# Nanobody mutations against a Hymenobacter DUF1735 protein

This site on a DUF1735 domain-containing protein from Hymenobacter poses a mixed chemical problem: a binder must cover nonpolar side chains on β-strands while accommodating loops in which aromatic, polar and charged groups lie together. All structures and outcomes here were predicted computationally, with no experimental check.

Target sequence: MTMFRTLKIGITTALAATAGLLTSCLQAPDYPTAPQINFKELKVDRYNFGIGYTPVDSVRLTIDFTDGDGDLGLSITGDQEAPYNPTKPDGTYNRTTHNYFITPYKRTNPNSPFEAVATSSTGEYNSRFPPLFSADAKPGPLKGTLTLTTPFFLGTPFRPGDEVRFEVTIMDRALNESNKITTSSYIVEKP

Starting nanobody (VHH): QVKLEESGGGSVQTGGSLRLTCAASGRTLGPYAVGWFRQAPGKEREFVSGISWDGSYTGYADSVKGRFTISRDNAKNTVDLQMNSLKPEDTAIYYCAARPFGPLSAYEPFYQYWGQGTQVTVSS

Structure prediction before any mutation:
């Protein structure tokens, strides 16, 4: 205890530990303000609903995400005011009403390029995912997974033998759109 | 094509209960997300409640949360809306609608198939 109040070096070591704590605090995730996504898993399950009913492929798509602002999700029943209003003033589809964007692609043989599937309406496969944390969660960097399941009737838009994959983006509440990812593919099974 | 028909509407007093049923024919509702919408006189049609195709997600408008319960029965090919503690502001024509592709949505234009509607009237 003596003259080594250079244990002020121990206090300095505590300051270095404090600097280590500051470094630990500075090691909080530094995610971009736009969300970032990575493909994780595509799982397809065939469902039959009985004789006379068309089978359904349930496509379960899982992504990993990060977001620096922590502002992911739109209320299914709320969030109807601008900029999340369903339609623009001219009555046309407003893309920012949704936060999950999926584009199906298919090819009929492995030597053909994948081509986007024609849609019957603009944004047909777009959707909302809800806020990913409870209302009690504090704002801040988000990291996690998002799984969305979409049913497709066998035969429309995909027929047996088609190879199918998806391109995906998400959008935060500030309207920052993520990078685009491409899923693995699957072959549509015969009935 | 799926054909939807609502039933169970009618008149009740404030605090009463009604159970609406959406029955489907022509196709199973099994792969469909199903939504209930309502339109009061002079107002735009609004989302009330919905249920995902596999039943794993249910959604409710804030005005009905805690009073209404949606359920589906794929064996009967029906979706029900149990409406409890009814208020005069619940008076509307109630429509069921089915979305054949994609998850549950409150975005009305994604619903391809619609019933004709059933009147619900809640008196003071």
């Amino acid at each position: 205890m003596t003259m080594f109040r250079t244990l002020k070096i121990g206090i300095t070591t505590a300051l270095a530990a404090t600097a280590g704590l500051l470094t630990s605090c500075l090691q909080a995730p530094d995610y971009p303000t736009a969300p970032q996504i990575n493909f994780k898993e595509l799982k397809v399950d065939r469902y039959n609903f009985g004789i006379g009913y068309t089978p359904v492929d349930s496509v379960r798509l899982t992504i990993d995400f990060t977001d620096g602002d922590g502002d992911l999700g739109l209320s299914i029943t709320g969030d109807q005011e601008a900029p999340y209003n369903p339609t623009k003033p001219d009555g046309t589809y407003n893309r920012t009403t949704h936060n999950y964007f999926i584009t199906p692609y298919k090819r009929t043989n492995p030597n053909s390029p994948f081509e986007a599937v024609a849609t019957s309406s603009t944004g047909e496969y777009n959707s909302r995912f809800p806020p990913l944390f409870s209302a009690d969660a504090k704002p801040g960097p988000l990291k996690g997974t998002l799984t969305l399941t979409t049913p497709f009737f066998l035969g429309t838009p995909f027929r047996p033998g088609d190879e199918v994959r998806f391109e995906v983006t998400i959008m935060d509440r500030a309207l920052n759109e993520s990078n685009k990812i491409t899923t693995s593919s699957y072959i549509v099974e015969k009935p | 094509q799926v054909k939807l028909e609502e039933s169970g509407g009618g008149s009740v007093q404030t605090g009463g209960s009604l159970r609406l049923t959406c029955a489907a024919s022509g196709r199973t509702l099994g792969p469909y997300a199903v939504g209930w919408f309502r339109q009061a006189p002079g107002k735009e049609r609004e989302f009330v409640s919905g249920i995902s195709w596999d039943g794993s997600y249910t959604g409710y408008a804030d005005s009905v949360k805690g009073r209404f319960t949606i359920s589906r029965d794929n064996a009967k090919n029906t979706v029900d809306l149990q409406m409890n503690s009814l208020k005069p502001e619940d008076t509307a024509i109630y429509y069921c609608a089915a979305r054949p592709f994609g998850p549950l949505s409150a975005y009305e234009p994604f619903y391809q198939y619609w019933g004709q509607g059933t009147q619900v009237t809640v008196s003071s």

Residues are numbered sequentially along each chain, not by an antibody scheme. Every mutation was in the nanobody, and each mutant was built on and compared with the current lead, initially the starting sequence.

## 1. Y107E

Y107 in CDR3 packed against target P86, Y93 and H98. Glutamate here was expected to reduce affinity. No reliable binding pose emerged, probably because a carboxylate could not replace the ring's broad contact.

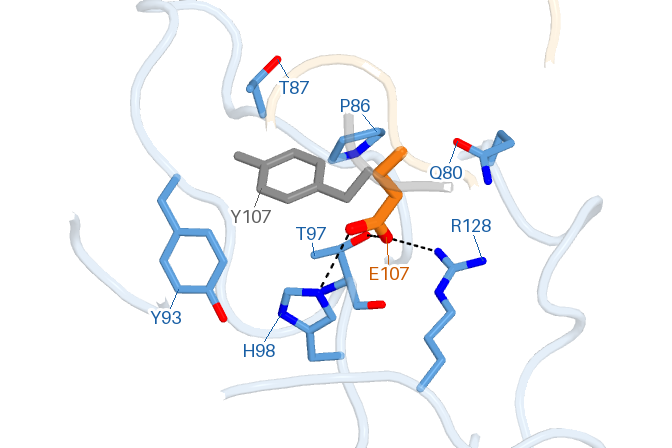
Y107E near target P86, Y93 and H98, with the old side chain gray, the new one orange and target residues blue. Here and below, any dashes link polar atoms that lie close in one sampled model; the discussion ignores those that don't recur across predictions.

## 2. V34M/S105T/A106G

V34 in CDR1 had no consistent target contact, while CDR3 residues S105 and A106 grazed target H98 and I76, respectively. Together, the mutations were expected to reduce affinity. The pose became uncertain; altered loop shape is one possibility, but no single mutation could be blamed.

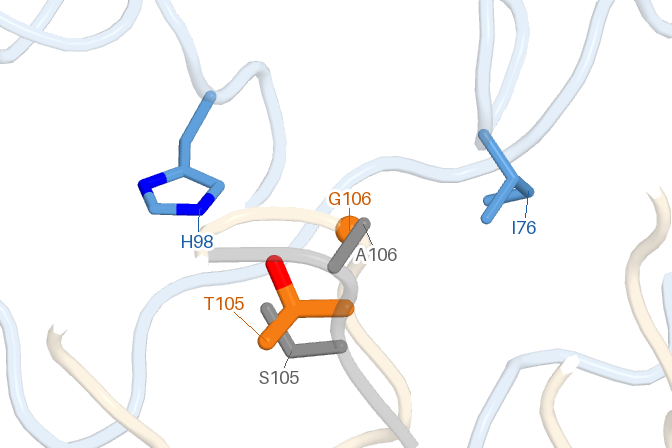
S105T and A106G beside target I76 and H98.

## 3. P31K

CDR1's P31 rested on target F49, V56 and F153. A large reduction in affinity was expected with lysine. The mutant had no dependable pose, plausibly because a flexible, charged chain suited this nonpolar patch poorly.

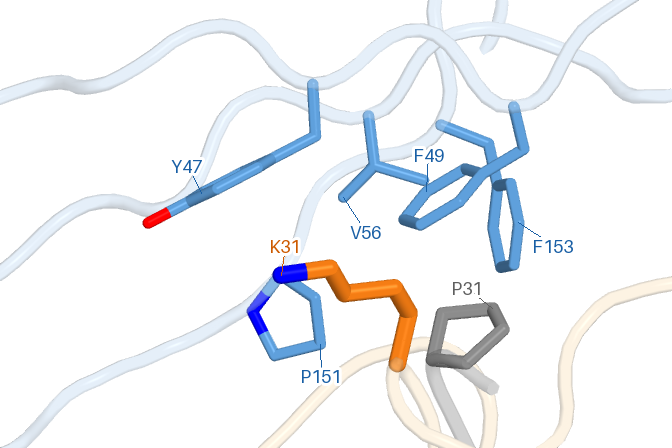
P31K with target F49, V56 and F153.

## 4. W53S/P100W/S105K

W53 in CDR2 lay across target Y47, S58, T149 and P151. In CDR3, P100 brushed target F153 and S105 brushed target H98. This mutant was expected to reduce affinity sharply. It could not be placed reliably, and although losing the W53 ring was a likely cause, the other mutations may have contributed.

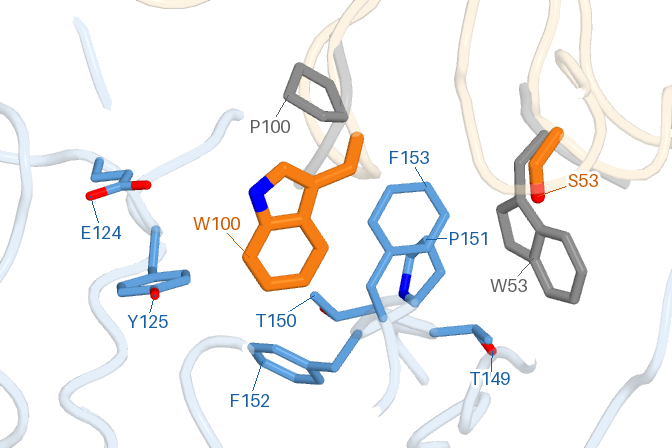
W53S and P100W, overlaid on the lead's pose, near target T149, P151 and F153.

## 5. A106W

A106 in CDR3 made only glancing contact with target I76. Tryptophan was expected to lower affinity. With no trustworthy pose, the cause was unclear, though the large indole may have crowded the loop.

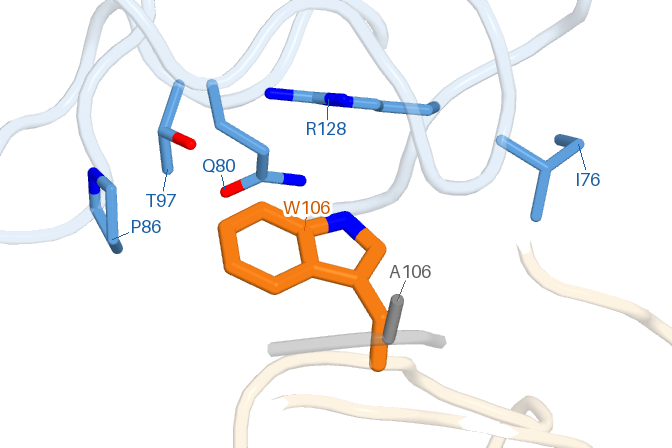
A106W among target I76, Q80 and R128.

## 6. W53T

This mutation changed only W53, the CDR2 ring covering target Y47, S58, T149 and P151. Expected affinity fell steeply. The pose was again uncertain, suggesting that a small polar side chain could not replace the indole across these strands.

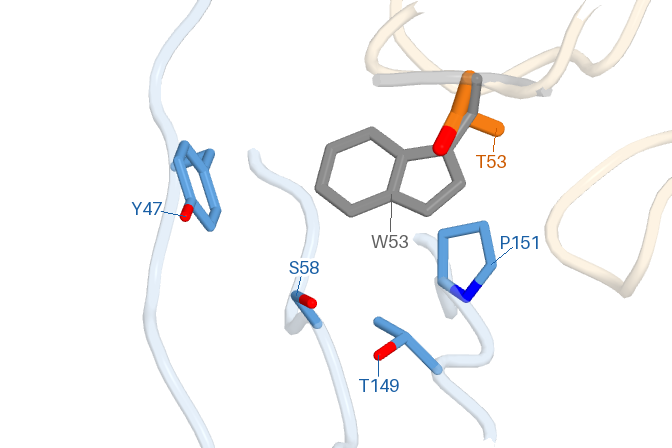
W53T, overlaid on the lead's pose, with target Y47, S58, T149 and P151.

## 7. F110N

F110 in CDR3 sat against target H98, G123, E124 and N126. Asparagine was expected to reduce affinity. No convincing pose remained, so even these largely polar neighbors seemed to prefer a ring to a small amide.

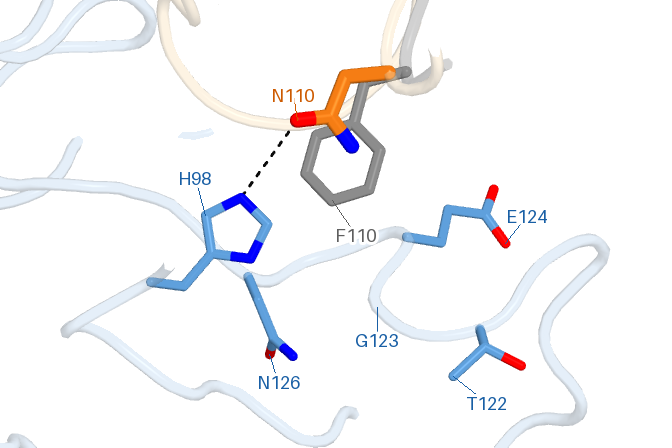
F110N near target H98, G123, E124 and N126.

## 8. S52N/P100I/A106E

S52 in CDR2 lacked a stable target contact; in CDR3, P100 skimmed target F153 and A106 skimmed target I76. Lower affinity was expected for the combination. Its pose was unresolved and the effects inseparable, though every mutant replacing A106 had now lost ground.

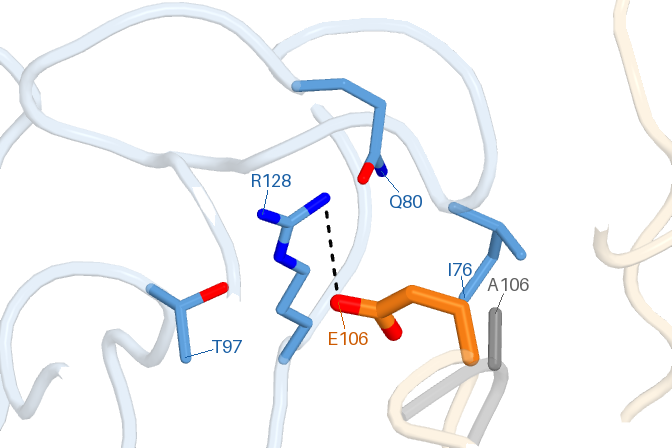
A106E beside target I76, Q80 and R128.

## 9. P100R

P100 in CDR3 met target F153 only lightly. Arginine was expected to enhance affinity, and this mutant became the current lead. R100 made no persistent contact, so the contacts did not explain the gain. Attraction to nearby target E124 or a freer backbone might have helped.

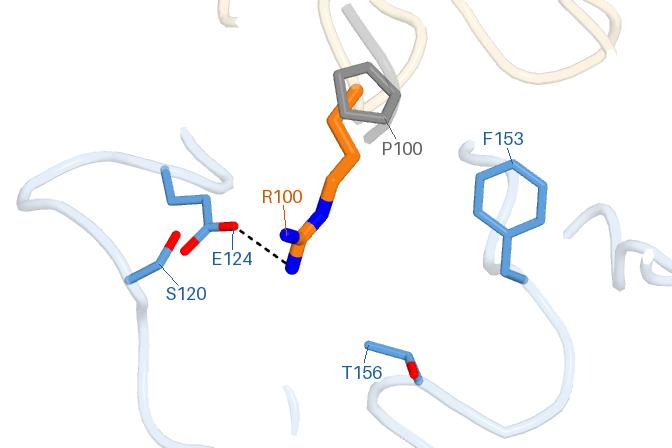
P100R with target S120, E124 and F153.

## 10. P31Y

In the current lead, CDR1's P31 packed against target V56 and F153. Tyrosine was expected to reduce affinity. Yet Y31 kept both contacts and added target F49 and P151, while nanobody F101 reached target P157. Taken with P31K, this suggested that proline's compact, rigid shape mattered more than extra contact.

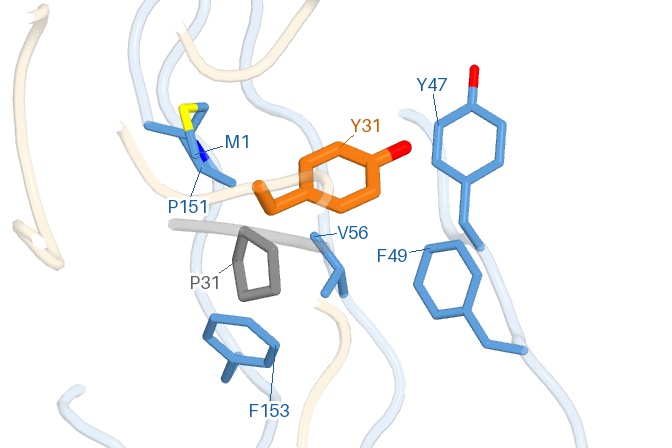
P31Y among target F49, V56, P151 and F153.

## 11. F101W

F101 in CDR3 lightly touched target E124, Y125 and P151. With tryptophan, expected affinity was essentially unchanged, and the mutation was not kept. W101 hydrogen-bonded to target E124 and packed against it and target Y125, F152, T156 and P157. The cost of accommodating the larger ring may have offset these contacts.

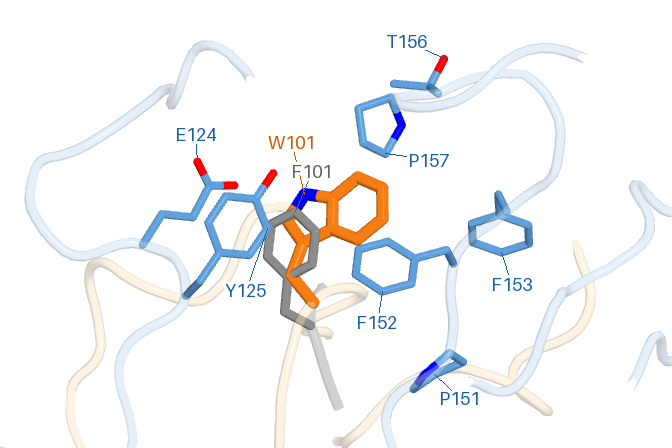
F101W with target E124, Y125, F152 and P157.

## 12. P109V

P109 in CDR3 had no lasting contact with the target. Valine was expected to enhance affinity greatly, making this mutant the current lead. V109 itself only grazed target P86 and T87, but the pose shifted: nanobody T28 gained target F153, framework N74 met target F49, and R100 hydrogen-bonded to target S120. Removing proline's backbone constraint probably let the nanobody seat better.

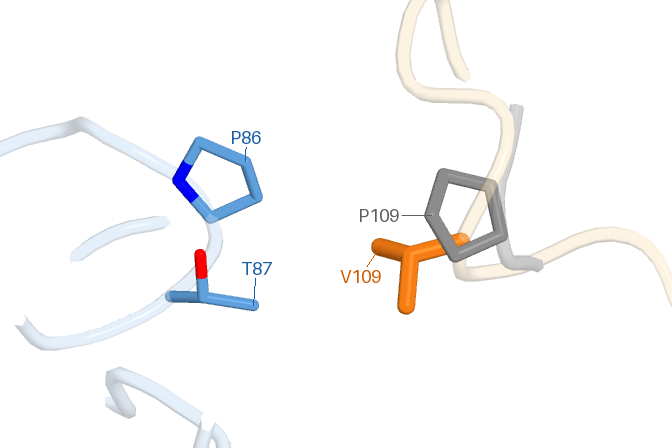
P109V beside target P86 and T87.

## 13. Y32F/G102L/F110W

CDR1's Y32 packed against target F153. In CDR3, G102 brushed target P151, and F110 now lay on target P86, Y93, T97 and H98. The triple mutant was expected to reduce affinity substantially.

F32 kept its contact, L102 reached target Y125 and T150, and W110 lost target P86. Nanobody R99 lost its hydrogen bond to the target N126 backbone, and R100 lost both its hydrogen bond to target S120 and its salt bridge with target E124. Added bulk may have displaced CDR3, though no mutation was isolated.

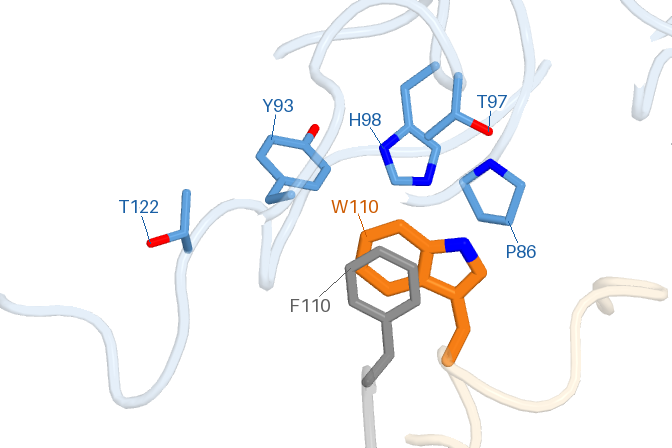
F110W among target P86, Y93, T97 and H98.

## 14. D54K

D54 in CDR2 made slight contact with target T149. Reversing its charge left expected affinity about the same, and the lead was retained. K54 packed against and hydrogen-bonded to target Y47, but an exposed hydrogen bond may gain little over one to water.

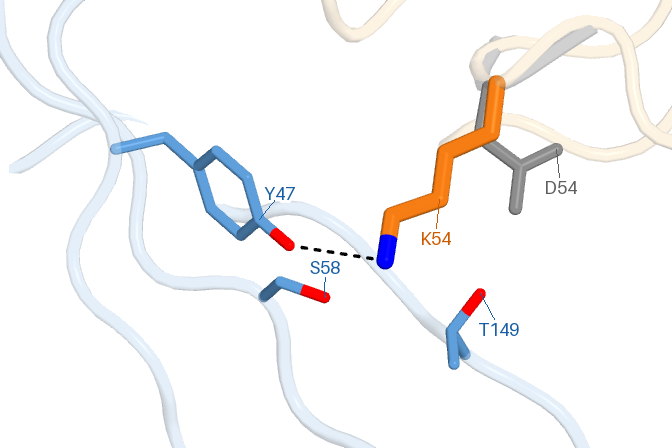
D54K near target Y47, S58 and T149.

## 15. D54Y/L104R/F110L

CDR2's D54 grazed target T149. In CDR3, L104 packed against target I76, and F110 against target P86, Y93, T97 and H98. A steep drop in affinity was expected. No credible pose was found; placing a charge against isoleucine and removing the F110 ring were both plausible causes.

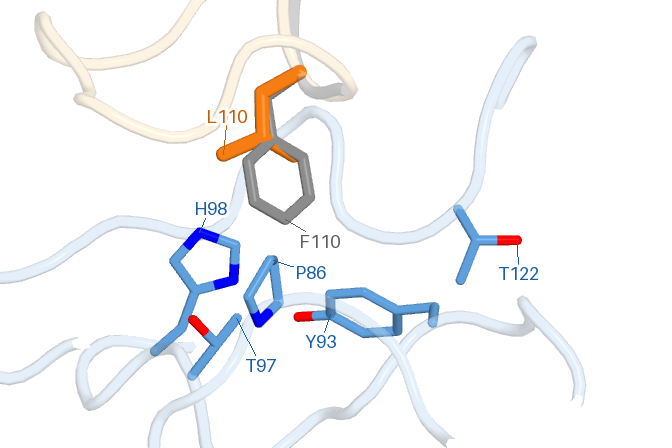
F110L, overlaid on the lead's pose, with target P86, Y93, T97 and H98.

## 16. R99K/F101Y/Y107F

In CDR3, R99 hydrogen-bonded to the target N126 backbone, and F101 packed against target E124, Y125 and F152. Y107 lay on target Q80, P86 and R128 and hydrogen-bonded to the target D79 backbone. These mutations together were expected to enhance affinity and became the current lead.

K99 had no regular contact, Y101 and F107 preserved the earlier packing, and V109 settled against target P86 and T87. Closer nonpolar packing may have outweighed the lost hydrogen bonds, but credit could not be assigned to one mutation.

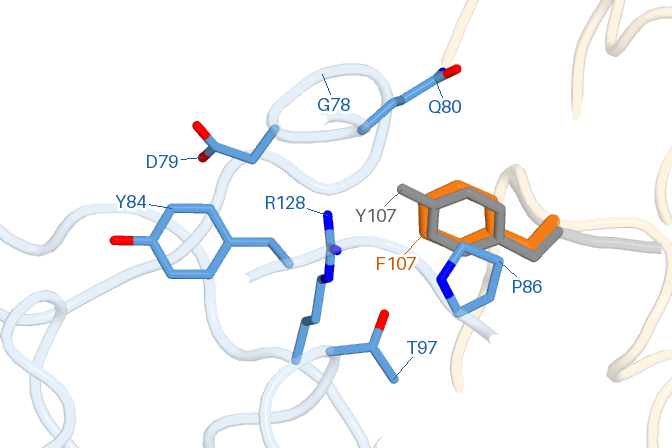
Y107F with target D79, Q80, P86 and R128.

## The resulting nanobody

The best design carried R99K/P100R/F101Y/Y107F/P109V, all in CDR3. It had a confidently modelled interface and was expected to have much higher affinity than the starting nanobody.

Final sequence: QVKLEESGGGSVQTGGSLRLTCAASGRTLGPYAVGWFRQAPGKEREFVSGISWDGSYTGYADSVKGRFTISRDNAKNTVDLQMNSLKPEDTAIYYCAAKRYGPLSAFEVFYQYWGQGTQVTVSS

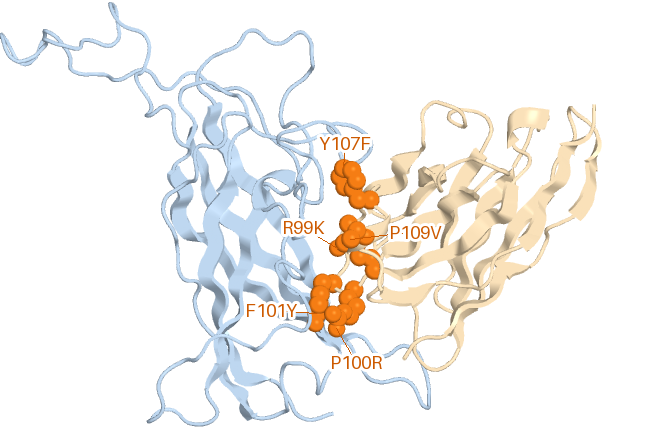
The final complex, with the target pale blue, the nanobody pale orange and mutated side chains as orange spheres.

## What the target favored

On the target's strands, the predictions favored compact P31 against target V56, P151 and F153, and the broad W53 ring across target S58, T149 and P151. Nanobody T28 and Y32 also covered target F153, while Y57 and L104 supplied nonpolar contact with target loop residue I76.

In CDR3, they favored aromatic rings at 107, against target Q80, P86 and R128, and at 110, against target P86, Y93, T97 and H98. Position 101 accepted several aromatics beside target E124 and Y125. Arginine at 100 ultimately paired with target S120 and E124, and valine in place of proline at 109 gave the largest predicted gain.

The predictions argued against lysine or tyrosine at 31, small polar or charged replacements for the rings at 53, 107 and 110, and bulk at 106. Extra contacts alone, as at 31, 54 and 101, did not raise expected affinity.